# Mutations at the interface of a minibinder with ribosomal protein L7Ae

A histidine flanked by hydrophobic side chains marks the binding site on the target, the archaeal 50S ribosomal protein L7Ae. Beside its helix runs a more polar one, and a 93-residue minibinder is modelled across both. All structures and outcomes described here are computational predictions, untested by experiment.

Target sequence: MSAAHVRFETPADLNDQTYEMIKLVRESGRIKKGSNEVTKSAERGQAKMVIMAEDVNPPELLAHIPLICEEKGIPYAYVTSQQYLAAESGLPDGSRTASIAIIEVGSSANEAFAEIVANVEKLKA

Starting binder sequence: SEDEEDAAIVAGMSSGERRILRRILKIIYFILAVILKVVLELLAKYRAKLKKASGSEKKIIKIILRILKKARKAILDLFDKQDKLEQFLDNNQ

Folding the sequences together gives this model.
């Protein structure tokens, strides 16, 4: 049984690729962190992709985000852990974040980003 | 301004009071997120109904959509206010 904010199952290899793509975005792109920032950037059409942690409790904290993303045509993806999501996006040791928004992909992440978008679109179909 | 008053109030708080305020803001965010999901679901529902509607039914659905759009904006404005309060709290750690 998936959590209410999780709309599709993510294979383990796609999960790992998503973490790696986030590292690359961090090098040359721009990320906004936290559910409120993600909600705002998705609503304003600024987000290129939204990534949410599956282990958010309660899931109602993020359940509105996929709806905004679907309405705005924004790709969204899932990773397993708030702690790993925080670490990969550059937050201090021990931090947790429920979600991030990629605002600018950056030159080092372009290929990885395109691959993740394509794979999550297949999972939604 | 209201933002200047809020910043002054937060600056005068103890660290214990600021921790309590952070917890309350998290509860408020949870409530607003739940309401926003419902508003978004209703917007999708009534947009689909509008496509099939005619005559006076269409006019009624447009009124419902206008109210829902205002509710969506109000919730997002409250998220902006929460962000400002979180910034004031962060500035006073």

Binder helix 2 covers target His64 and its neighbours from Pro58 to Glu71, while helix 3 mainly faces the stretch from target Asn36 to Arg44. Each round mutates the baseline, the best design so far, and is compared with it.

## Round 1: Phe30Tyr/Asp83His

Binder Phe30 rests against target Pro58, Glu60 and Leu61. Binder Asp83 hydrogen-bonds to target Asn36 and pairs with Lys40, but lies near the like-charged Glu37. The double mutant comes out ahead in the prediction and becomes the baseline.

Tyr30 keeps the same partners, while His83 touches Asn36 and hydrogen-bonds to Glu37. Binder Gln82 gains a hydrogen bond to Asn36, and binder Asp80 loses its salt bridge to Lys40. Relief of charge repulsion may contribute, although neither mutation is isolated.

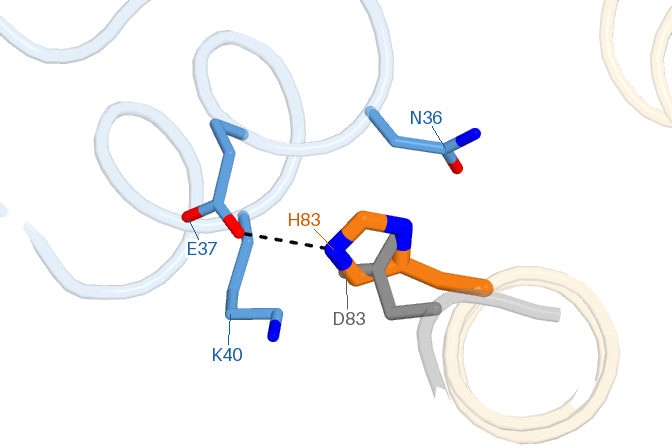
Asp83His, with the old side chain in gray, the new one in orange and target Asn36, Glu37 and Lys40 in blue. Each close-up shows one of several predicted models, with close polar atoms joined by dashes; the text follows the consensus of the predictions, so the two can differ.

## Round 2: Asp80Thr/His83Tyr

Binder Asp80 forms a salt bridge with target Arg44, and binder His83 contacts target Asn36 and Glu37. The predicted effect of replacing both is negative. Tyr83 reproduces the histidine's contacts, whereas Thr80 finds no lasting partner, so the missing salt bridge is the likelier cause.

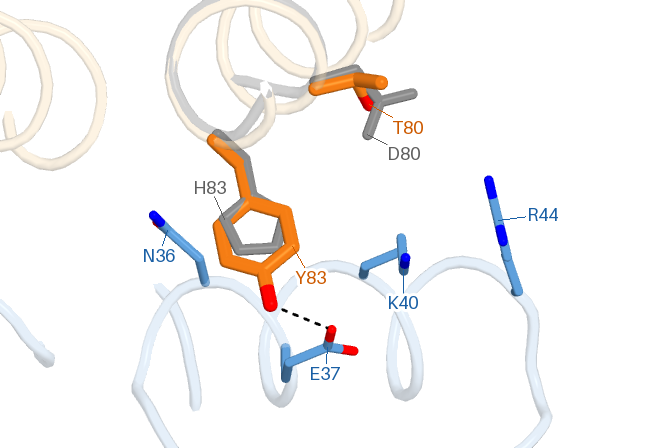
Asp80Thr/His83Tyr beside target Asn36, Glu37, Lys40 and Arg44.

## Round 3: Ala33Gln/Asp80Trp

Binder Ala33 only grazes target Glu60, Leu61 and His64, while binder Asp80 pairs with target Arg44. The combination is strongly disfavored by the calculation, which yields no reliable binding geometry. Crowding at position 33 and loss of the charge at 80 are both plausible causes.

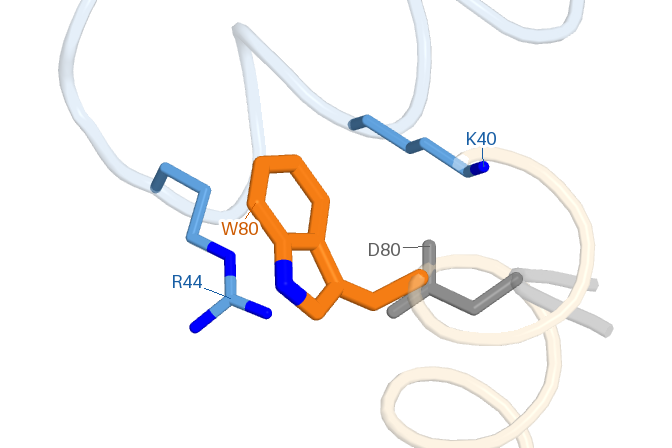
Asp80Trp with target Lys40 and Arg44.

## Round 4: Leu36Lys/Leu76Phe

Binder Leu36 lies against target His64, and binder Leu76 against target Glu43. These mutations are predicted to destabilize the complex severely, and the binder's placement becomes uncertain. Partly burying a lysine's charge where a leucine sat could be costly, but its effect cannot be separated from the phenylalanine's.

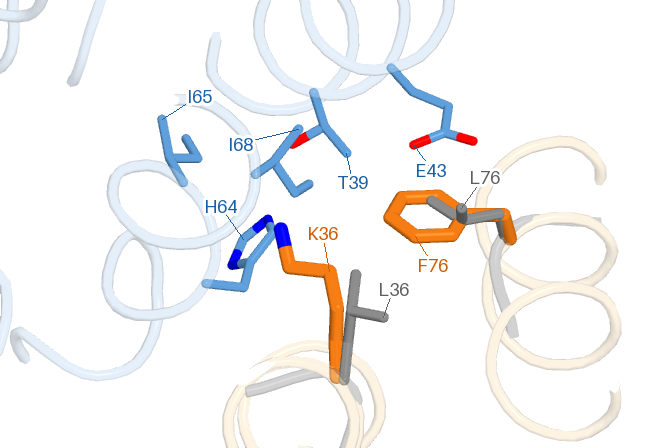
Leu36Lys/Leu76Phe laid onto the baseline pose, with target Thr39, Glu43, His64, Ile65 and Ile68.

## Round 5: Arg72Phe

Binder Arg72 forms salt bridges with target Glu43 and Glu71, despite the nearby positive charge of target Lys72. The phenylalanine variant comes out far behind in the prediction. No dependable model of the complex emerges, but a neutral ring cannot pair with carboxylates, which suggests that the arginine acts as an electrostatic anchor.

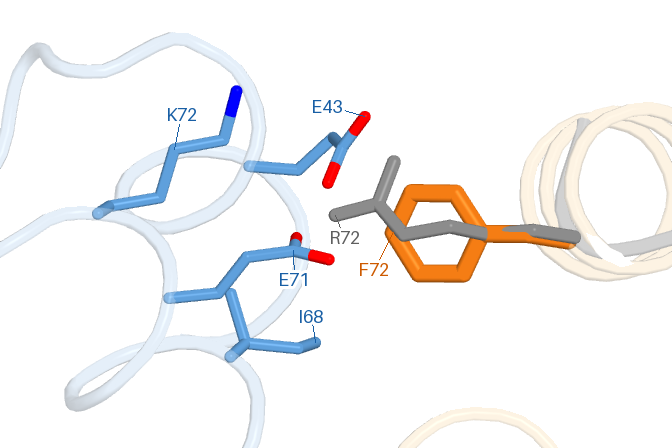
Arg72Phe laid onto the baseline pose, with target Glu43, Ile68, Glu71 and Lys72.

## Round 6: Arg72Tyr/His83Tyr

Tyrosines replace binder Arg72, the partner of target Glu43 and Glu71, and binder His83, which meets target Asn36 and Glu37. The pair is predicted to impair binding greatly.

Tyr72 touches and hydrogen-bonds to Glu43, but the salt bridges are gone, and binder Leu40 leaves target His64. Tyr83 retains the histidine's contacts and adds target Lys40, which also pairs again with binder Asp80. The likely fault lies at position 72, where a hydroxyl substitutes poorly for a charge.

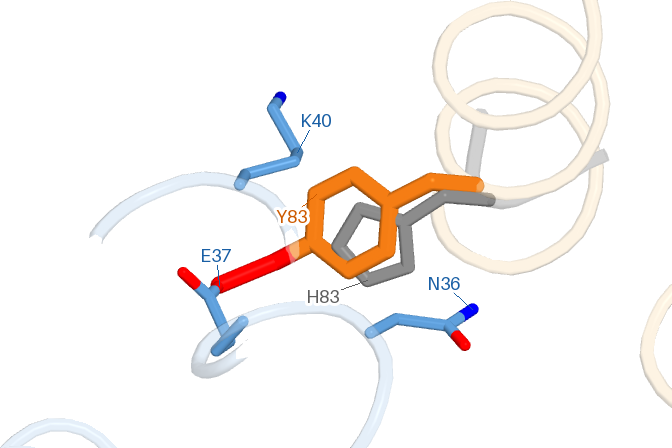
His83Tyr with target Asn36, Glu37 and Lys40.

## Round 7: Arg72Tyr/Leu76Arg

Binder Arg72 and Leu76 both contact target Glu43, with the arginine also reaching Glu71. Together, the mutations move the positive charge about one helical turn. The calculation strongly disfavors this arrangement and cannot place the binder with confidence. An arginine at 76 apparently does not make up for the one removed from 72.

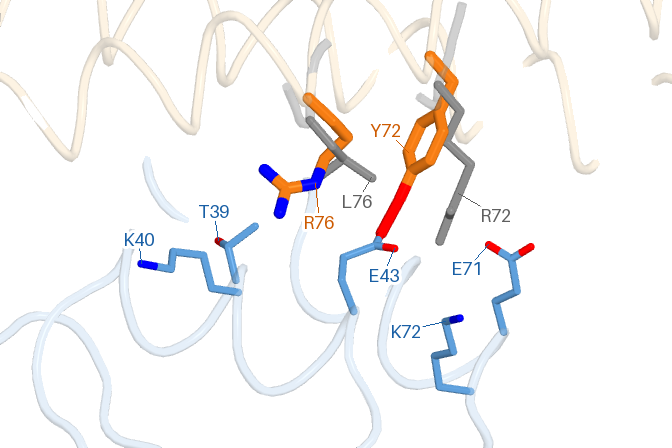
Arg72Tyr/Leu76Arg with target Thr39, Lys40, Glu43, Glu71 and Lys72.

## Round 8: Tyr30Pro

Binder Tyr30 covers target Pro58, Glu60 and Leu61. Proline here is predicted to destabilize the complex. It no longer reaches Pro58, binder Tyr29 loses its hydrogen bond to the Leu61 backbone, and binder Lys37 and Leu40 part from target His64, although binder Glu41 picks up target Leu67. Proline lacks a backbone amide hydrogen and may distort helix 2, which would explain the spread of these changes.

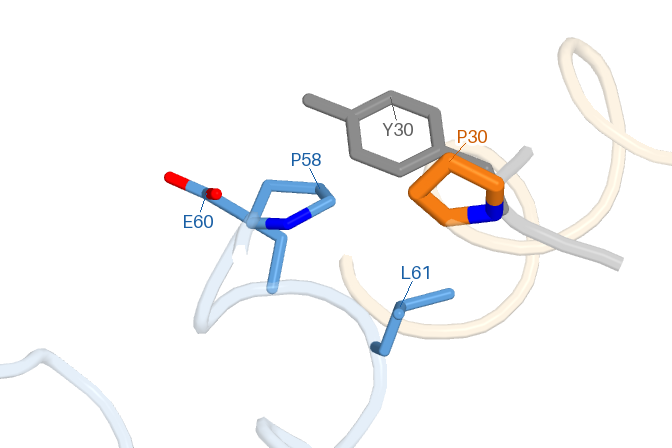
Tyr30Pro with target Pro58, Glu60 and Leu61.

## Round 9: Tyr30Glu

The same binder ring, spanning target Pro58, Glu60 and Leu61, now gives way to a carboxylate. The predicted effect is strongly negative. Glu30 touches only Leu61, and a new hydrogen bond from binder His83 to target Asn36 does not compensate. Reduced packing and repulsion from Glu60 probably act together.

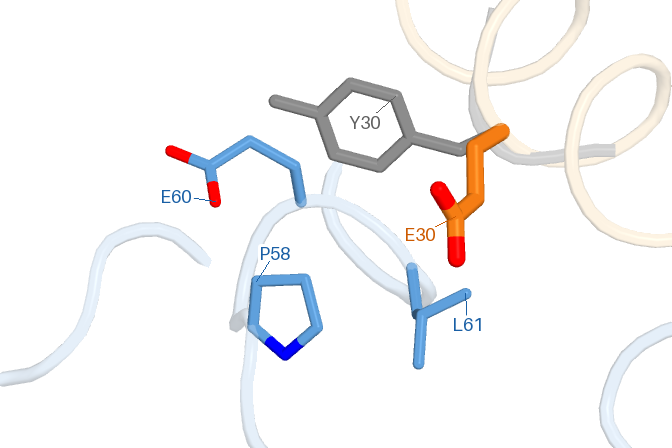
Tyr30Glu with target Pro58, Glu60 and Leu61.

## Round 10: Ala33Asn

Binder Ala33 makes only marginal contact with target Glu60, Leu61 and His64. Asparagine is predicted to impair binding severely, and no trustworthy arrangement of the two proteins results. As with glutamine in round 3, a larger polar group may lack the room or the hydrogen-bond partners it needs.

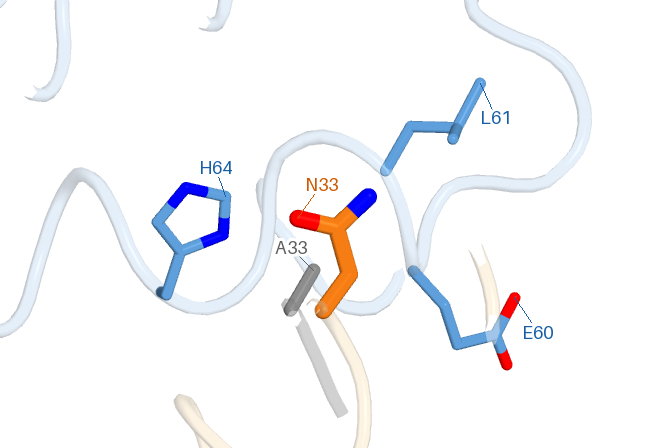
Ala33Asn with target Glu60, Leu61 and His64.

## Round 11: Leu76Met

Binder Leu76 contacts only target Glu43. Methionine is favored by the calculation and joins Tyr30 and His83 in the baseline.

Met76 extends across target Thr39, Lys40 and Glu43. Binder Asp80 regains its salt bridge to Lys40 and binder Phe79 gains a backbone hydrogen bond with target Asn36, while binder Leu40 loses target His64. The longer, unbranched side chain probably adapts better to the nonpolar portions of these polar residues.

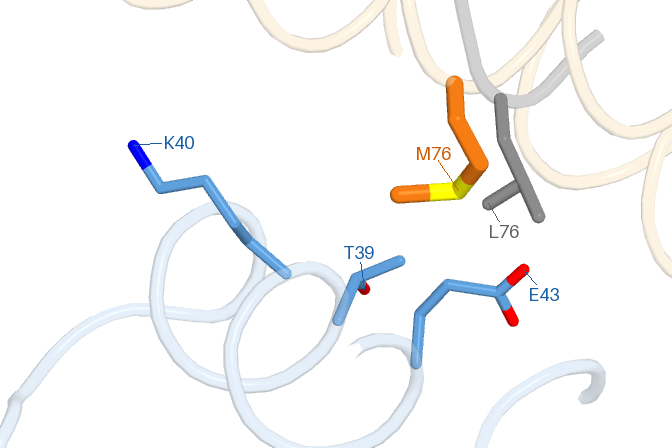
Leu76Met with target Thr39, Lys40 and Glu43.

## Round 12: Leu36Trp/Gln82Tyr

Binder Leu36 leans on target His64, and binder Gln82 hydrogen-bonds to target Asn36. The variant falls far behind the new baseline in the prediction.

Trp36 reaches target Thr39, Glu43, His64 and Ile68, and Tyr82 keeps the bond to Asn36. However, binder Tyr29 loses Asn36, binder Met76 loses Thr39, and binder Phe79 trades its backbone hydrogen bond for packing. The bulky rings may displace their neighbours, though the contacts do not clearly explain so large a penalty.

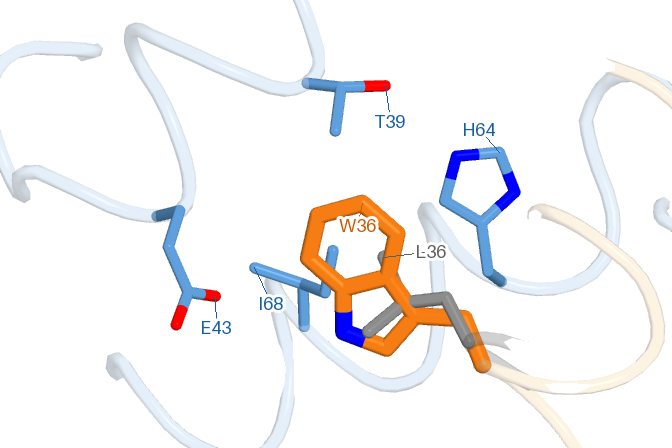
Leu36Trp with target Thr39, Glu43, His64 and Ile68.

## Round 13: Met76Phe/Phe79Asn

Binder Met76 spans target Thr39, Lys40 and Glu43, while binder Phe79 has a backbone hydrogen bond with target Asn36. The predicted effect is roughly neutral, and the baseline is retained.

Phe76 exchanges Lys40 for target Ile68, and Asn79 hydrogen-bonds to Asn36. Binder Glu86 replaces Gln82 as a partner of Asn36, and binder His83 switches its hydrogen bond from target Glu37 to Lys40. These exchanges may balance out. Tolerance of Phe76 here hints that Lys36 is the greater liability in round 4.

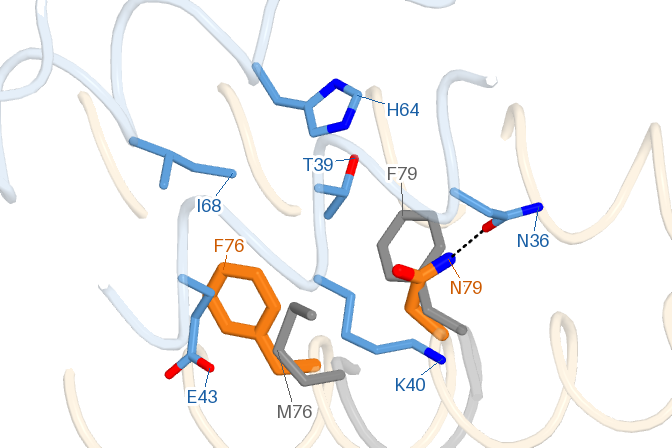
Met76Phe/Phe79Asn with target Asn36, Thr39, Lys40, Glu43, His64 and Ile68.

## Round 14: Tyr29Thr/Val34Lys

Binder Tyr29 nestles against target Ser35, Asn36 and Leu61, hydrogen-bonding to Ser35 and the Leu61 backbone. Binder Val34 touches target Glu60. The mutations are predicted to destabilize the complex greatly.

Thr29 scarcely reaches the target, while Lys34 still lies against Glu60. The backbone hydrogen bond of binder Phe79 and the bridge from binder Asp80 to target Arg44 also disappear. Loss of the tyrosine is the more likely cause, though it is not tested alone.

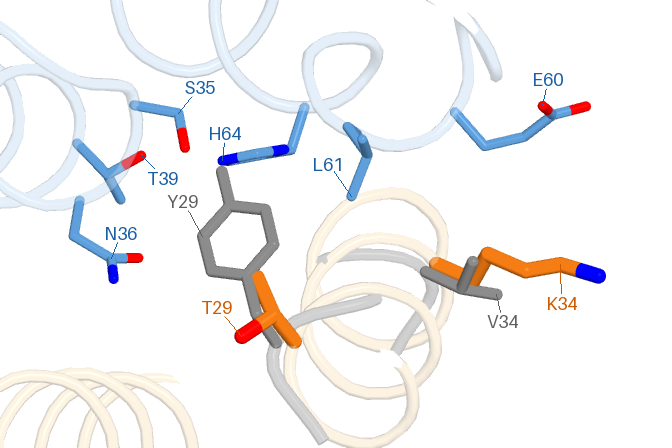
Tyr29Thr/Val34Lys with target Ser35, Asn36, Thr39, Glu60, Leu61 and His64.

## Round 15: Val34Pro/Arg72Glu

Binder Val34 sits on target Glu60, and binder Arg72 links target Glu43 and Glu71. The calculation heavily disfavors the double mutant and leaves its position unresolved. Either change could be responsible: Glu72 would face the arginine's acidic partners, and proline may disrupt helix 2.

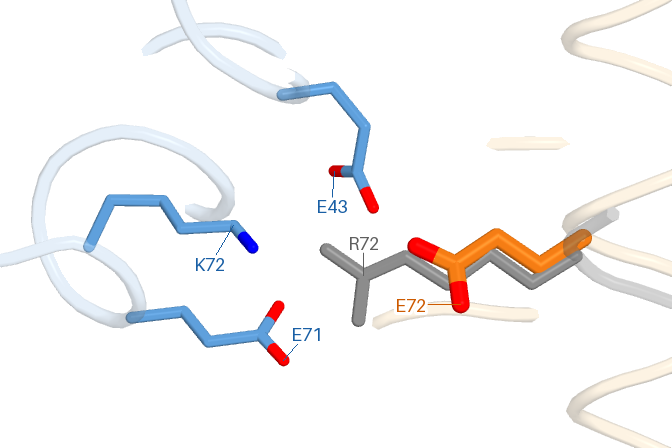
Arg72Glu with target Glu43, Glu71 and Lys72.

## Round 16: Leu40Val

Binder Leu40 contacts target Leu67 and Ile68. Valine comes out about level in the prediction and is not carried forward. The shorter side chain keeps only Leu67, but binder Leu36 takes up Ile68, and binder Glu41 and Phe79 add contacts with target Leu67 and Thr39, respectively. The rest of the interface seems to absorb the change.

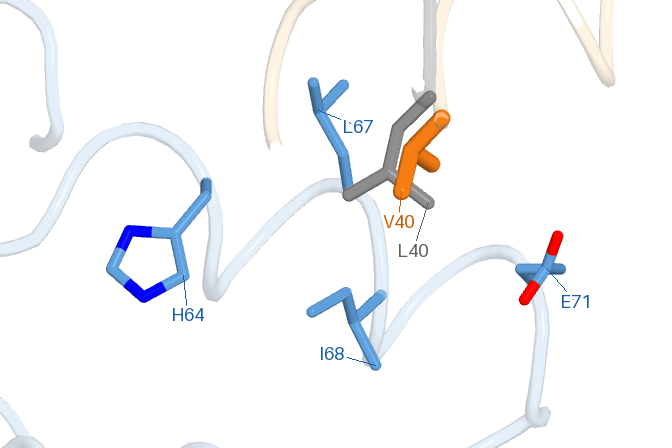
Leu40Val with target His64, Leu67, Ile68 and Glu71.

## Round 17: Asp80Leu

Binder Asp80 forms salt bridges with target Lys40 and Arg44. Leucine is predicted to impair binding sharply. It contacts target Asn36, Thr39 and Lys40, but the binder shifts: its Tyr29 loses Asn36 and the bond to the target Leu61 backbone, and its Tyr30 leaves target Pro58. Consistent with rounds 2 and 3, the carboxylate probably helps hold the binder in register.

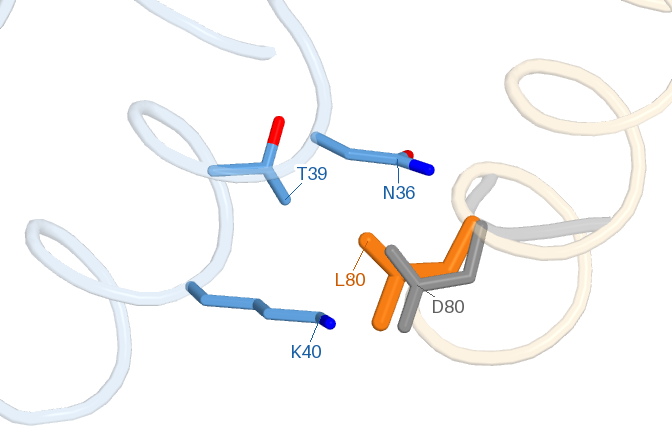
Asp80Leu, with the old binder laid onto the new pose beside target Asn36, Thr39 and Lys40.

## The final design: Phe30Tyr/Leu76Met/Asp83His

The best design is that of round 11, which comes out far ahead of the starting binder in the prediction and has a confidently modelled interface.

Final binder sequence: SEDEEDAAIVAGMSSGERRILRRILKIIYYILAVILKVVLELLAKYRAKLKKASGSEKKIIKIILRILKKARKAIMDLFDKQHKLEQFLDNNQ

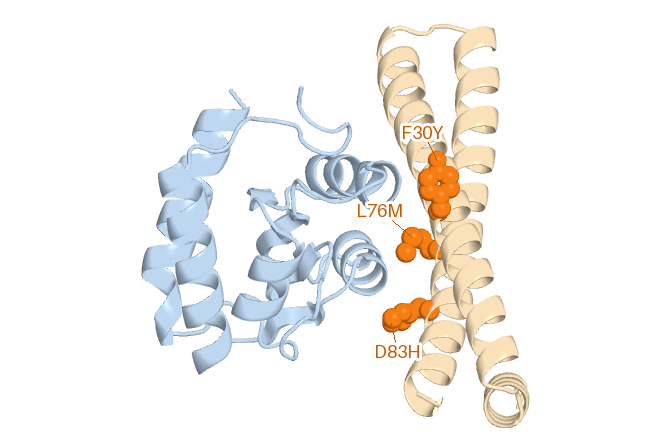
The final complex, with the target in pale blue, the binder in pale orange and the side chains that differ from the start as orange spheres.

## What the predictions favor in an L7Ae binder

On binder helix 2, the predictions favor aromatic rings at 29 and 30, around target Leu61, with the tyrosine at 29 also supplying hydrogen bonds. Near target His64 they favor a small residue at 33 and medium-sized aliphatic ones at 36 and 40, the last accepting leucine or valine. The evidence for 29 and 36 comes only from paired mutations.

On helix 3, they favor complementary charges: arginine at 72 for target Glu43 and Glu71, and aspartate at 80 for target Lys40 and Arg44. Between them, a flexible methionine at 76 is preferred to leucine. A neutral hydrogen-bonding residue at 83 appears to suit target Glu37, although that gain is seen only together with Phe30Tyr.

The changes to avoid, by these calculations, are removing the charge at binder position 72 or 80, placing a larger polar residue at 33, and putting proline or glutamate at 30. Charge or great bulk at 36 and a short side chain at 29 are also suspect.